# A two-helix minibinder on the helical face of a decarboxylase domain

## The starting complex

The target was an oxo-4-hydroxy-4-carboxy-5-ureidoimidazoline decarboxylase domain-containing protein from leotiomyceta, a group of fungi. The binder was a minibinder of 63 residues. All the structures and outcomes below were computed; none was measured in a laboratory.

Target sequence: MTSLPPITTLSHLPDSDLARVLDLLFEPSPPLHALSLPVLRSTIFPTYDTLILAVNSQLEALASSDEPRHVAKLSEILCSHPRLGEKKVESEQSRAEQAQLQQGADEEKEKLAQLNREYEEKFPGLRYVVFVNGRPRPAIFENMQSRIARGDIKAERQEAIQAMCDIAADRAAKLQK

Starting binder sequence: DEDDFYDDDFERRLIARAIRKIARMLRNRGGKNKNGRFFDEDDIEVLLRLLIQVLRRRLRRRR

The starting binder met the target with an N-terminal loop and two helices. In the loop, the binder's Phe5 lay among the target's Pro31, Ala34, Leu35 and Lys73. Its Tyr6 hydrogen-bonded to the target's Gln58 and to the backbone of Leu35, and its Asp7 formed a salt bridge with Arg69 and a hydrogen bond with His70.

Helix 1 of the binder ran along the target's helical surface from Leu53 to Ser65. Phe10 and Leu14 supplied nonpolar contacts there, Arg17 rested on Glu60, and Lys21 paired with Glu60 while hydrogen-bonding to Asn56. Helix 2 covered a neighboring patch, where the binder's Val46 met the target's Phe45 and Thr50, Leu47 met Leu53, and Leu50 met Val39.

Each candidate below is compared with the reference, meaning the best design up to that point. A mutation was carried forward only when the prediction placed its candidate ahead.

## The N-terminal loop and its neighbor on helix 1

The first candidate carried the mutation phenylalanine 5 to alanine. Its predicted affinity was far lower, and the reference stayed as it was. In the reference, the aromatic ring of Phe5 touched the target's Pro31, Ala34 and Leu35 and the side chain of Lys73. With alanine, the model no longer settled on a reliable placement for the binder, so there were no new contacts to compare. The likely reason is size: alanine's single methyl group is too small to cover a patch that a whole ring had covered.

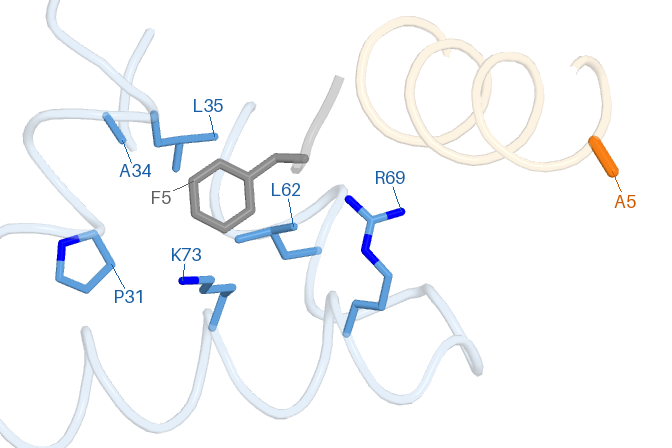
Phenylalanine 5 to alanine, with the old side chain in gray, the new one in orange and the target's Pro31, Ala34, Leu35, Leu62, Arg69 and Lys73 in blue, the variant being laid onto the reference's pose. In every panel, a dashed line is a polar contact in that particular model; a bond that most other predictions lack is treated as absent in the text.

The next candidate combined tyrosine 6 to asparagine with lysine 21 to isoleucine. The calculation strongly disfavored the pair, and neither mutation was kept. Tyr6 had hydrogen-bonded to the target's Gln58 and to the backbone of Leu35. Lys21 had made a salt bridge with Glu60, a hydrogen bond with Asn56, and contacts with Leu53 and Ser57. The binder's placement became uncertain, so the contacts of the new residues could not be read. Isoleucine cannot pair with an acid, which may have contributed, but this candidate alone does not show how the cost divides between the two positions.

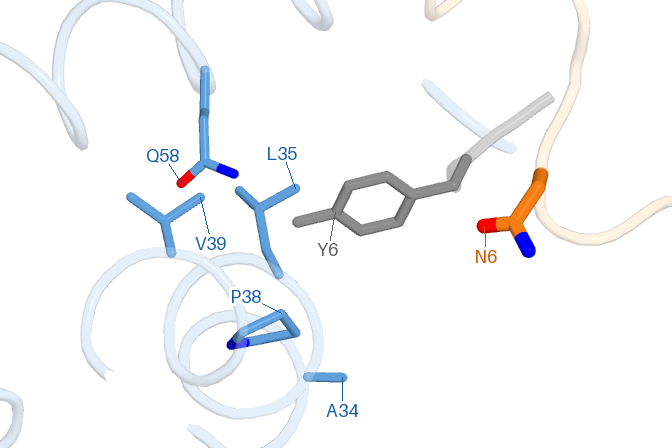
Tyrosine 6 to asparagine, laid onto the reference's pose, near the target's Ala34, Leu35, Pro38, Val39 and Gln58.

## The middle of helix 1 and the facing side of helix 2

Arginine 17 to leucine was the next mutation. This candidate came out ahead in the prediction and became the new reference, so Leu17 was carried forward. Arg17 had rested on the target's Glu60 without a recorded salt bridge. Leu17 kept that contact and added one with Ser57. Nearby, the binder's Phe5 reached the target's Leu62, while Lys21 exchanged its packing on Ser57 for a hydrogen bond to the same residue. A reasonable inference is that an uncharged, nonpolar side chain gives up less favorable contact with water than arginine does when it is pressed against the target.

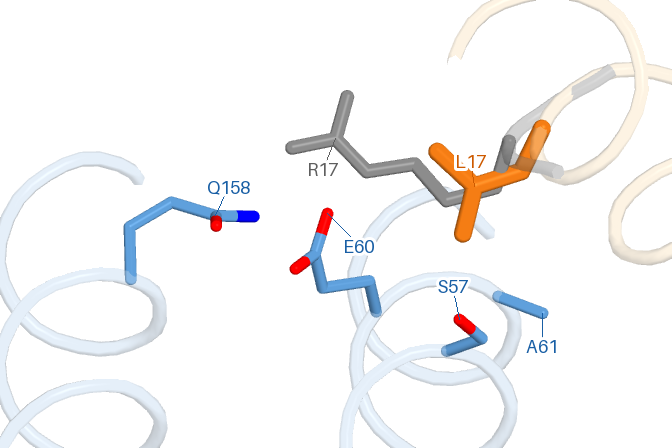
Arginine 17 to leucine on helix 1, with the target's Ser57, Glu60, Ala61 and Gln158.

On helix 2, a candidate carried valine 46 to serine. It fell behind in the prediction, by a plain margin, and the reference kept Val46. Valine had touched the target's Phe45 and Thr50. Serine stayed beside Thr50 and hydrogen-bonded to its backbone, but the contact with Phe45 was gone. Serine is smaller and more polar than valine, so it probably suits the aromatic Phe45 less well, and the new hydrogen bond did not make up the difference.

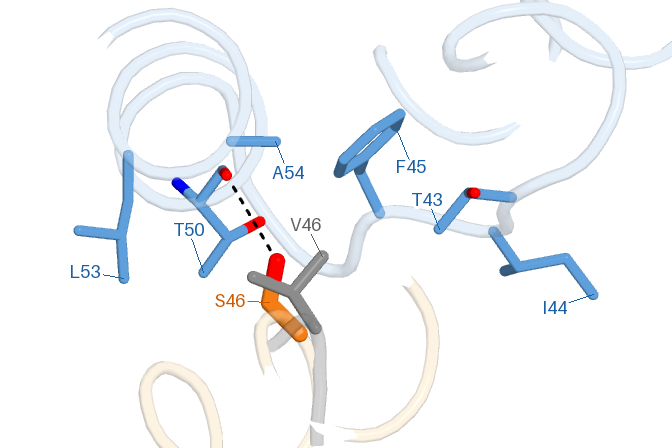
Valine 46 to serine on helix 2, with the target's Thr43, Ile44, Phe45, Thr50, Leu53 and Ala54.

The candidate that followed paired lysine 21 to glutamine with glutamine 53 to alanine. Predicted affinity was much lower, and both original residues remained. In the reference, Lys21 held a salt bridge with the target's Glu60 and hydrogen bonds with Asn56 and Ser57. Gln53 lay against Val39 and hydrogen-bonded to the backbone of Pro38. No dependable placement emerged for the double mutant. Glutamine is neutral and cannot replace a salt bridge, which makes position 21 a natural suspect, though the pair by itself cannot settle the matter.

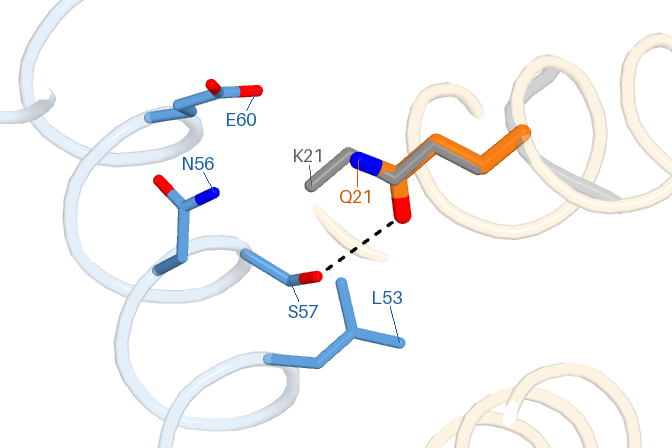
Lysine 21 to glutamine, with the target's Leu53, Asn56, Ser57 and Glu60.

Lysine 21 to histidine then tested that position alone. It too was heavily disfavored by the calculation, so Lys21 stayed. Here the loss belongs to one mutation: the salt bridge with the target's Glu60 and the hydrogen bonds to Asn56 and Ser57 could no longer be relied on, and the binder's placement was again unclear. Histidine is shorter than lysine and mostly uncharged near neutral pH. Isoleucine, glutamine and histidine all lack lysine's dependable positive charge, so the results at this position are consistent with a need for that charge opposite Glu60.

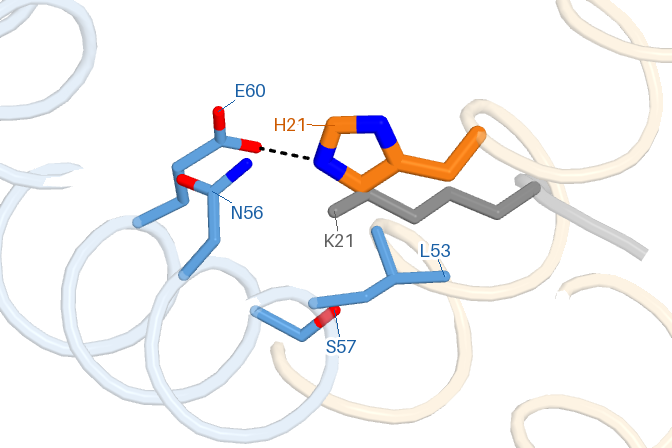
Lysine 21 to histidine, with the target's Leu53, Asn56, Ser57 and Glu60.

## The loop beside Arg69 and His70

Tyrosine 6 to threonine returned to the loop. Predicted affinity was essentially unchanged, and the reference kept Tyr6. Threonine made no lasting contact with the target, so the hydrogen bonds to Gln58 and to the backbone of Leu35 both disappeared. Elsewhere, the binder's Arg13 gained a hydrogen bond to the target's Ser64, which may have offset part of the loss. The lesson is a useful one: a residue can show two hydrogen bonds in a model and still be replaceable in the prediction.

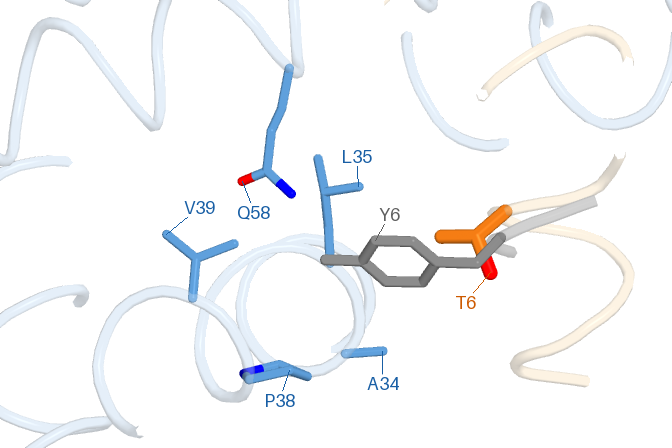
Tyrosine 6 to threonine, with the target's Ala34, Leu35, Pro38, Val39 and Gln58.

A double candidate joined aspartate 7 to phenylalanine with leucine 17 to isoleucine. It came out far behind, and neither mutation was adopted. Asp7 had made a salt bridge with the target's Arg69 and a hydrogen bond with His70; Phe7 made no steady contact at all. Ile17 held on to Ser57 and Glu60 and added Ala61. The binder's Phe5, however, lost the target's Pro31, Ala34 and Leu35. An uncharged ring cannot replace an acid beside Arg69, which may explain part of the damage, but the two mutations were not separated here.

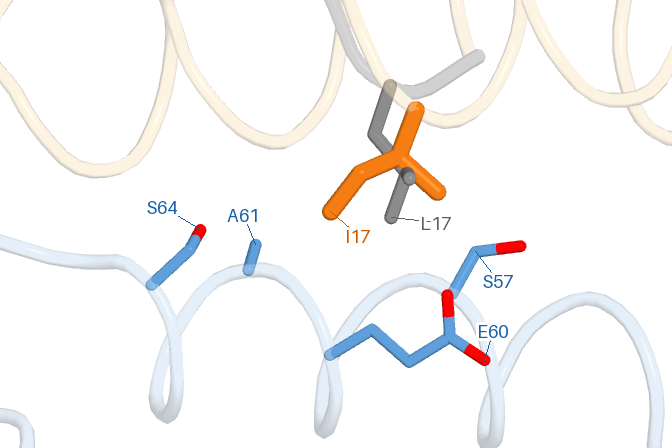
Leucine 17 to isoleucine, with the target's Ser57, Glu60, Ala61 and Ser64.

Aspartate 4 to tryptophan came next. The prediction showed no meaningful change, and Asp4 remained in the reference. Asp4 had made only marginal contact with the target's Arg69, whereas Trp4 lay across both Arg69 and Lys73. At the same time, the binder's Phe5 lost its contact with Leu62. The larger aromatic surface may have been offset by that loss; the contacts alone do not prove it.

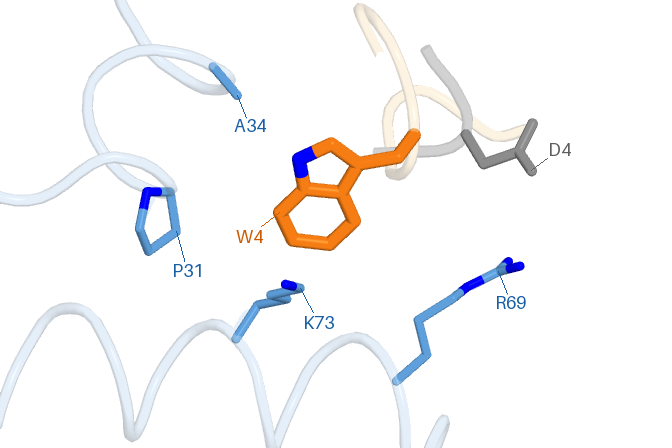
Aspartate 4 to tryptophan, with the target's Pro31, Ala34, Arg69 and Lys73.

Another candidate combined aspartate 4 to arginine with leucine 47 to arginine. Its predicted affinity dropped sharply, and the reference was left alone. Asp4 had sat at the edge of the interface near the target's Arg69, while Leu47 had made a nonpolar contact with Leu53. The model gave no trustworthy placement for the variant. One arginine put positive charge near Arg69 and the other put it against a leucine, and both are plausible mismatches. Their separate costs remain unknown.

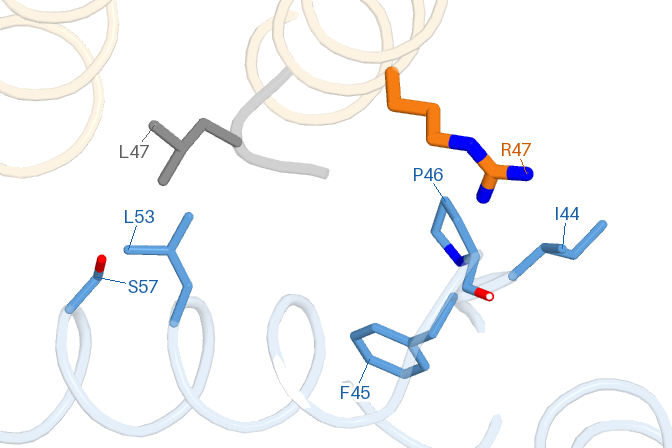
Leucine 47 to arginine, laid onto the reference's pose, with the target's Ile44, Phe45, Pro46, Leu53 and Ser57.

## Along helix 2

Arginine 57 to asparagine changed a residue near the end of helix 2. The candidate was level with the reference in the prediction, and Arg57 was retained. Arg57 had only brushed the target's Pro38, and Asn57 made no steady contact. The binder's Arg13 again gained a hydrogen bond to Ser64. With so little contact to lose, a small effect is unsurprising.

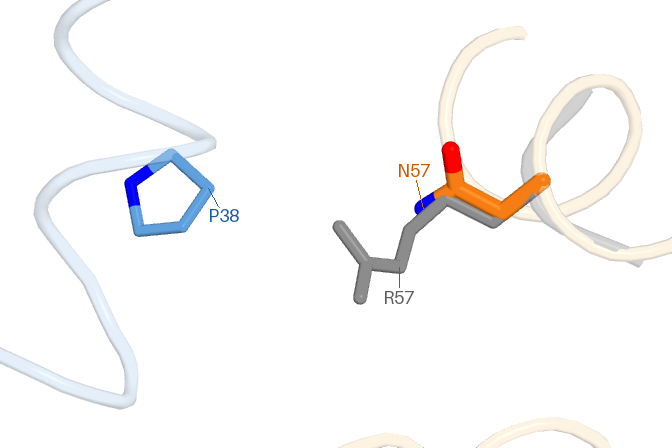
Arginine 57 to asparagine, near the target's Pro38.

Aspartate 43 to isoleucine was then tried. The calculation disfavored it by a wide margin, and Asp43 stayed. Both the old and the new residue touched the target's Leu53, and a nonpolar side chain might have been expected to suit a leucine better than an acid would. The recorded contacts therefore do not explain the result. It is a caution against judging a mutation by one neighboring residue.

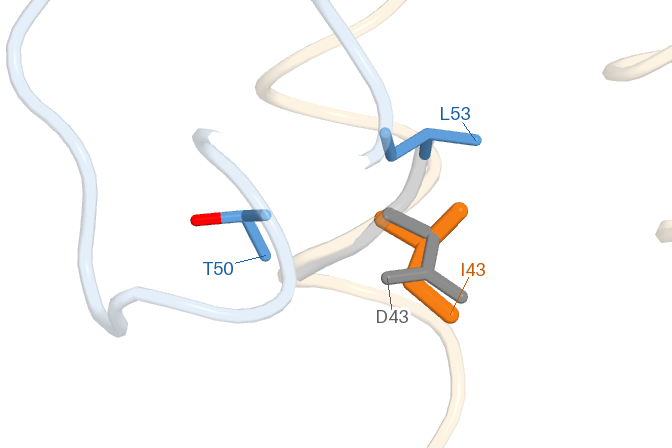
Aspartate 43 to isoleucine, with the target's Thr50 and Leu53.

Leucine 50 to methionine produced a predicted affinity about equal to the reference's, and Leu50 was kept. Leucine had met the target's Val39; methionine met Ala54 instead, and the binder's Gln53 gained a contact with Ser42. Both side chains are nonpolar and similar in size, which probably accounts for the even result.

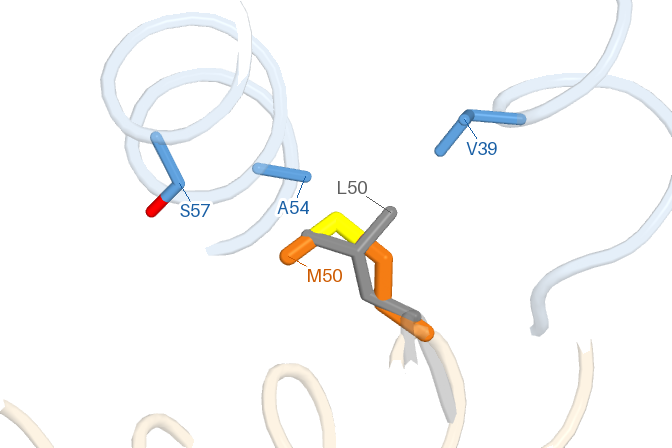
Leucine 50 to methionine, with the target's Val39, Ala54 and Ser57.

## Asp7 and the helix 1 position facing Glu60

Aspartate 7 to asparagine tested the loop acid on its own. Predicted affinity was far lower, and Asp7 remained. The salt bridge with the target's Arg69 and the hydrogen bond with His70 vanished, Asn7 made no steady contact, and the whole binder was placed differently. Asparagine is close to aspartate in size but carries no charge, so the missing negative charge is the likeliest cause. This also makes the phenylalanine at position 7 a probable contributor to the earlier double candidate's poor showing.

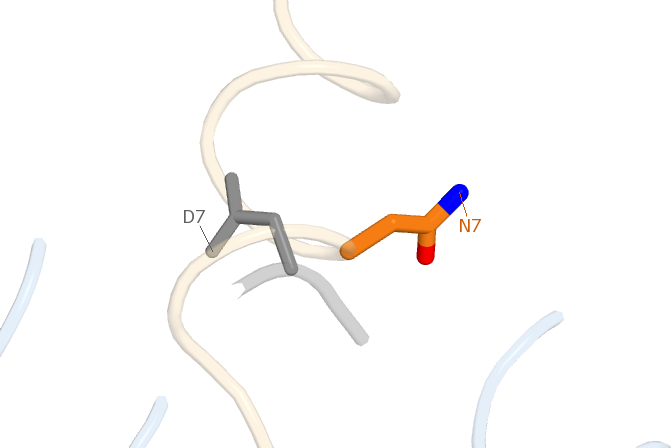
Aspartate 7 to asparagine, with the old binder laid onto the new pose and no target residue close enough to be drawn.

Leucine 17 to valine was favored by the calculation. The candidate became the new reference, with Val17 replacing Leu17. Valine kept the contacts with the target's Ser57 and Glu60 and added Ala61. Around it, the binder's Arg20 formed a salt bridge with Glu60, Arg13 hydrogen-bonded to Ser64, and Lys21 reached Leu53. In exchange, Phe5 lost Leu62 and Lys21 lost its hydrogen bond to Ser57. Valine is nonpolar like leucine but smaller, which may have left more room for its neighbors to engage the target.

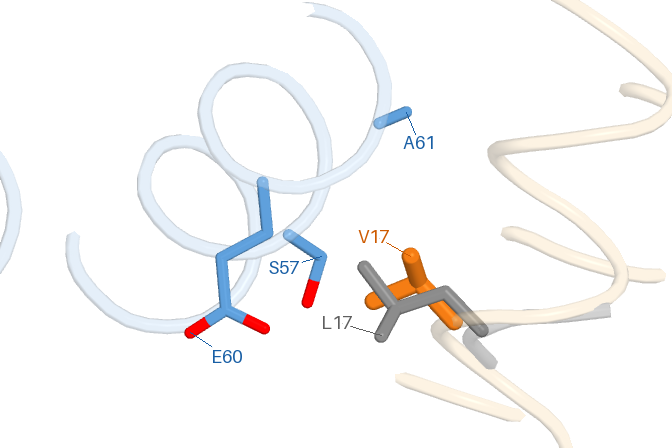
Leucine 17 to valine, with the target's Ser57, Glu60 and Ala61.

## The outer part of helix 2 and the C-terminal tail

Arginine 49 to glutamine and glutamine 53 to leucine were introduced together. The pair came out ahead in the prediction, and both mutations joined the reference. Gln49 kept the contact with the target's Thr43 and added a hydrogen bond to the backbone of Ile44. Leu53 gave up a hydrogen bond to Ser42 and lay against Val39, a sensible match of nonpolar side chains. Farther away, the binder's Glu2 formed a salt bridge with Arg41, Phe5 regained Leu62, and Asp7 packed more fully against Arg69, while Tyr6 lost Pro38. The improvement belongs to the pair, since neither mutation was tested alone.

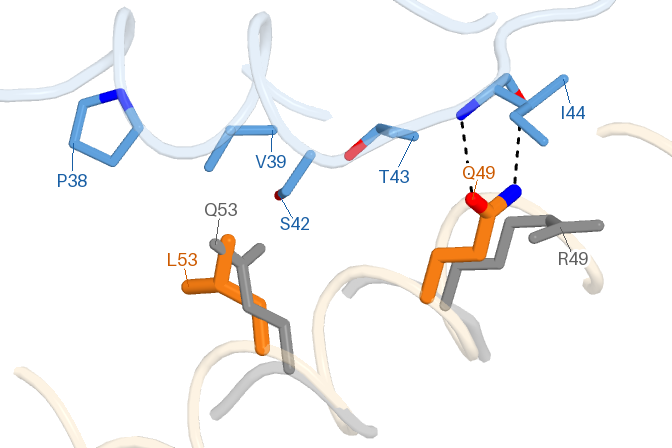
Arginine 49 to glutamine and glutamine 53 to leucine, with the target's Pro38, Val39, Ser42, Thr43 and Ile44.

Arginine 63 to glutamine altered the binder's C-terminal residue. Predicted affinity did not move appreciably, and Arg63 was kept. Neither side chain made a steady contact with the target. The salt bridge between the binder's Glu2 and the target's Arg41 disappeared, yet the prediction hardly responded, which suggests that this bridge carried little weight.

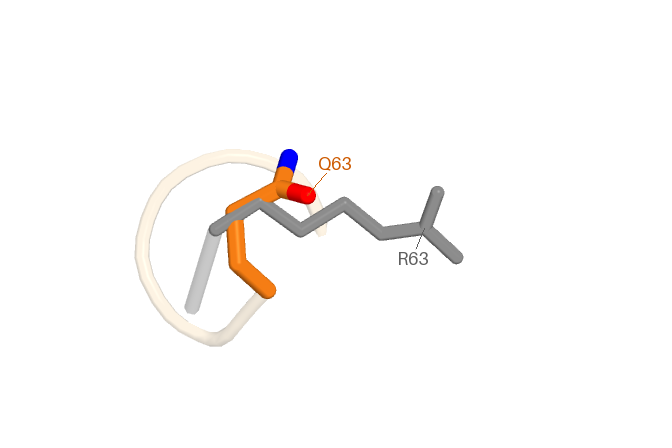
Arginine 63 to glutamine at the C-terminus, with no target residue close enough to be drawn.

## The final complex

The best design overall was the reference carrying Val17, Gln49 and Leu53. Its predicted affinity was far higher than the starting design's, and the model placed it confidently. Whether it binds in reality is unknown.

Final binder sequence: DEDDFYDDDFERRLIAVAIRKIARMLRNRGGKNKNGRFFDEDDIEVLLQLLILVLRRRLRRRR

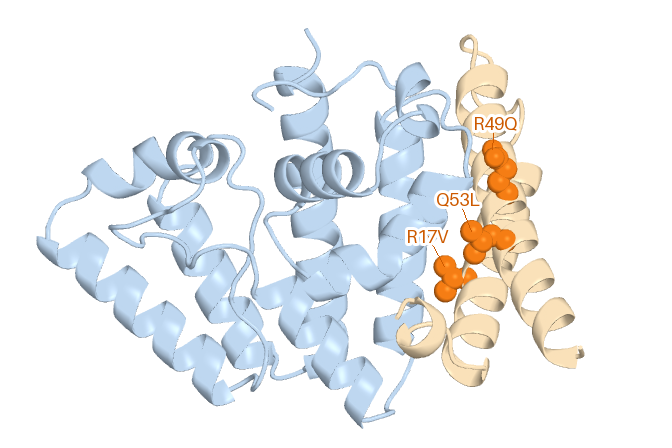
The whole final complex, with the target in pale blue, the binder in pale orange and the side chains that differ from the start as orange spheres.

## What this target wants from a binder

The predictions favor a large aromatic side chain at position 5, over the target's Pro31, Ala34, Leu35 and Lys73; alanine was far too small. They favor aspartate at position 7, facing Arg69 and His70. Even its neutral near-twin, asparagine, was costly.

On helix 1, they favor lysine at position 21, where it can pair with Glu60, and a compact nonpolar residue at position 17. Valine was preferred to leucine there, and leucine to arginine. Isoleucine was seen only alongside a harmful change at position 7, so its own merit is open.

On helix 2, valine at position 46 suits Phe45 and Thr50 better than serine does. Aspartate at position 43 is worth keeping, although the contacts do not say why. Glutamine at 49 with leucine at 53 is favored as a pair. A charged residue at 47, facing Leu53, looks risky but was never isolated.

Positions 4, 6, 50, 57 and 63 tolerated the single changes tried, which makes them reasonable places to vary for other purposes. That tolerance covers only those substitutions: arginine at 4 and asparagine at 6 appeared only in candidates that did poorly. Above all, the predictions advise against removing the charges at 7 and 21 or the ring at 5, and against assuming that every hydrogen bond in a model matters equally.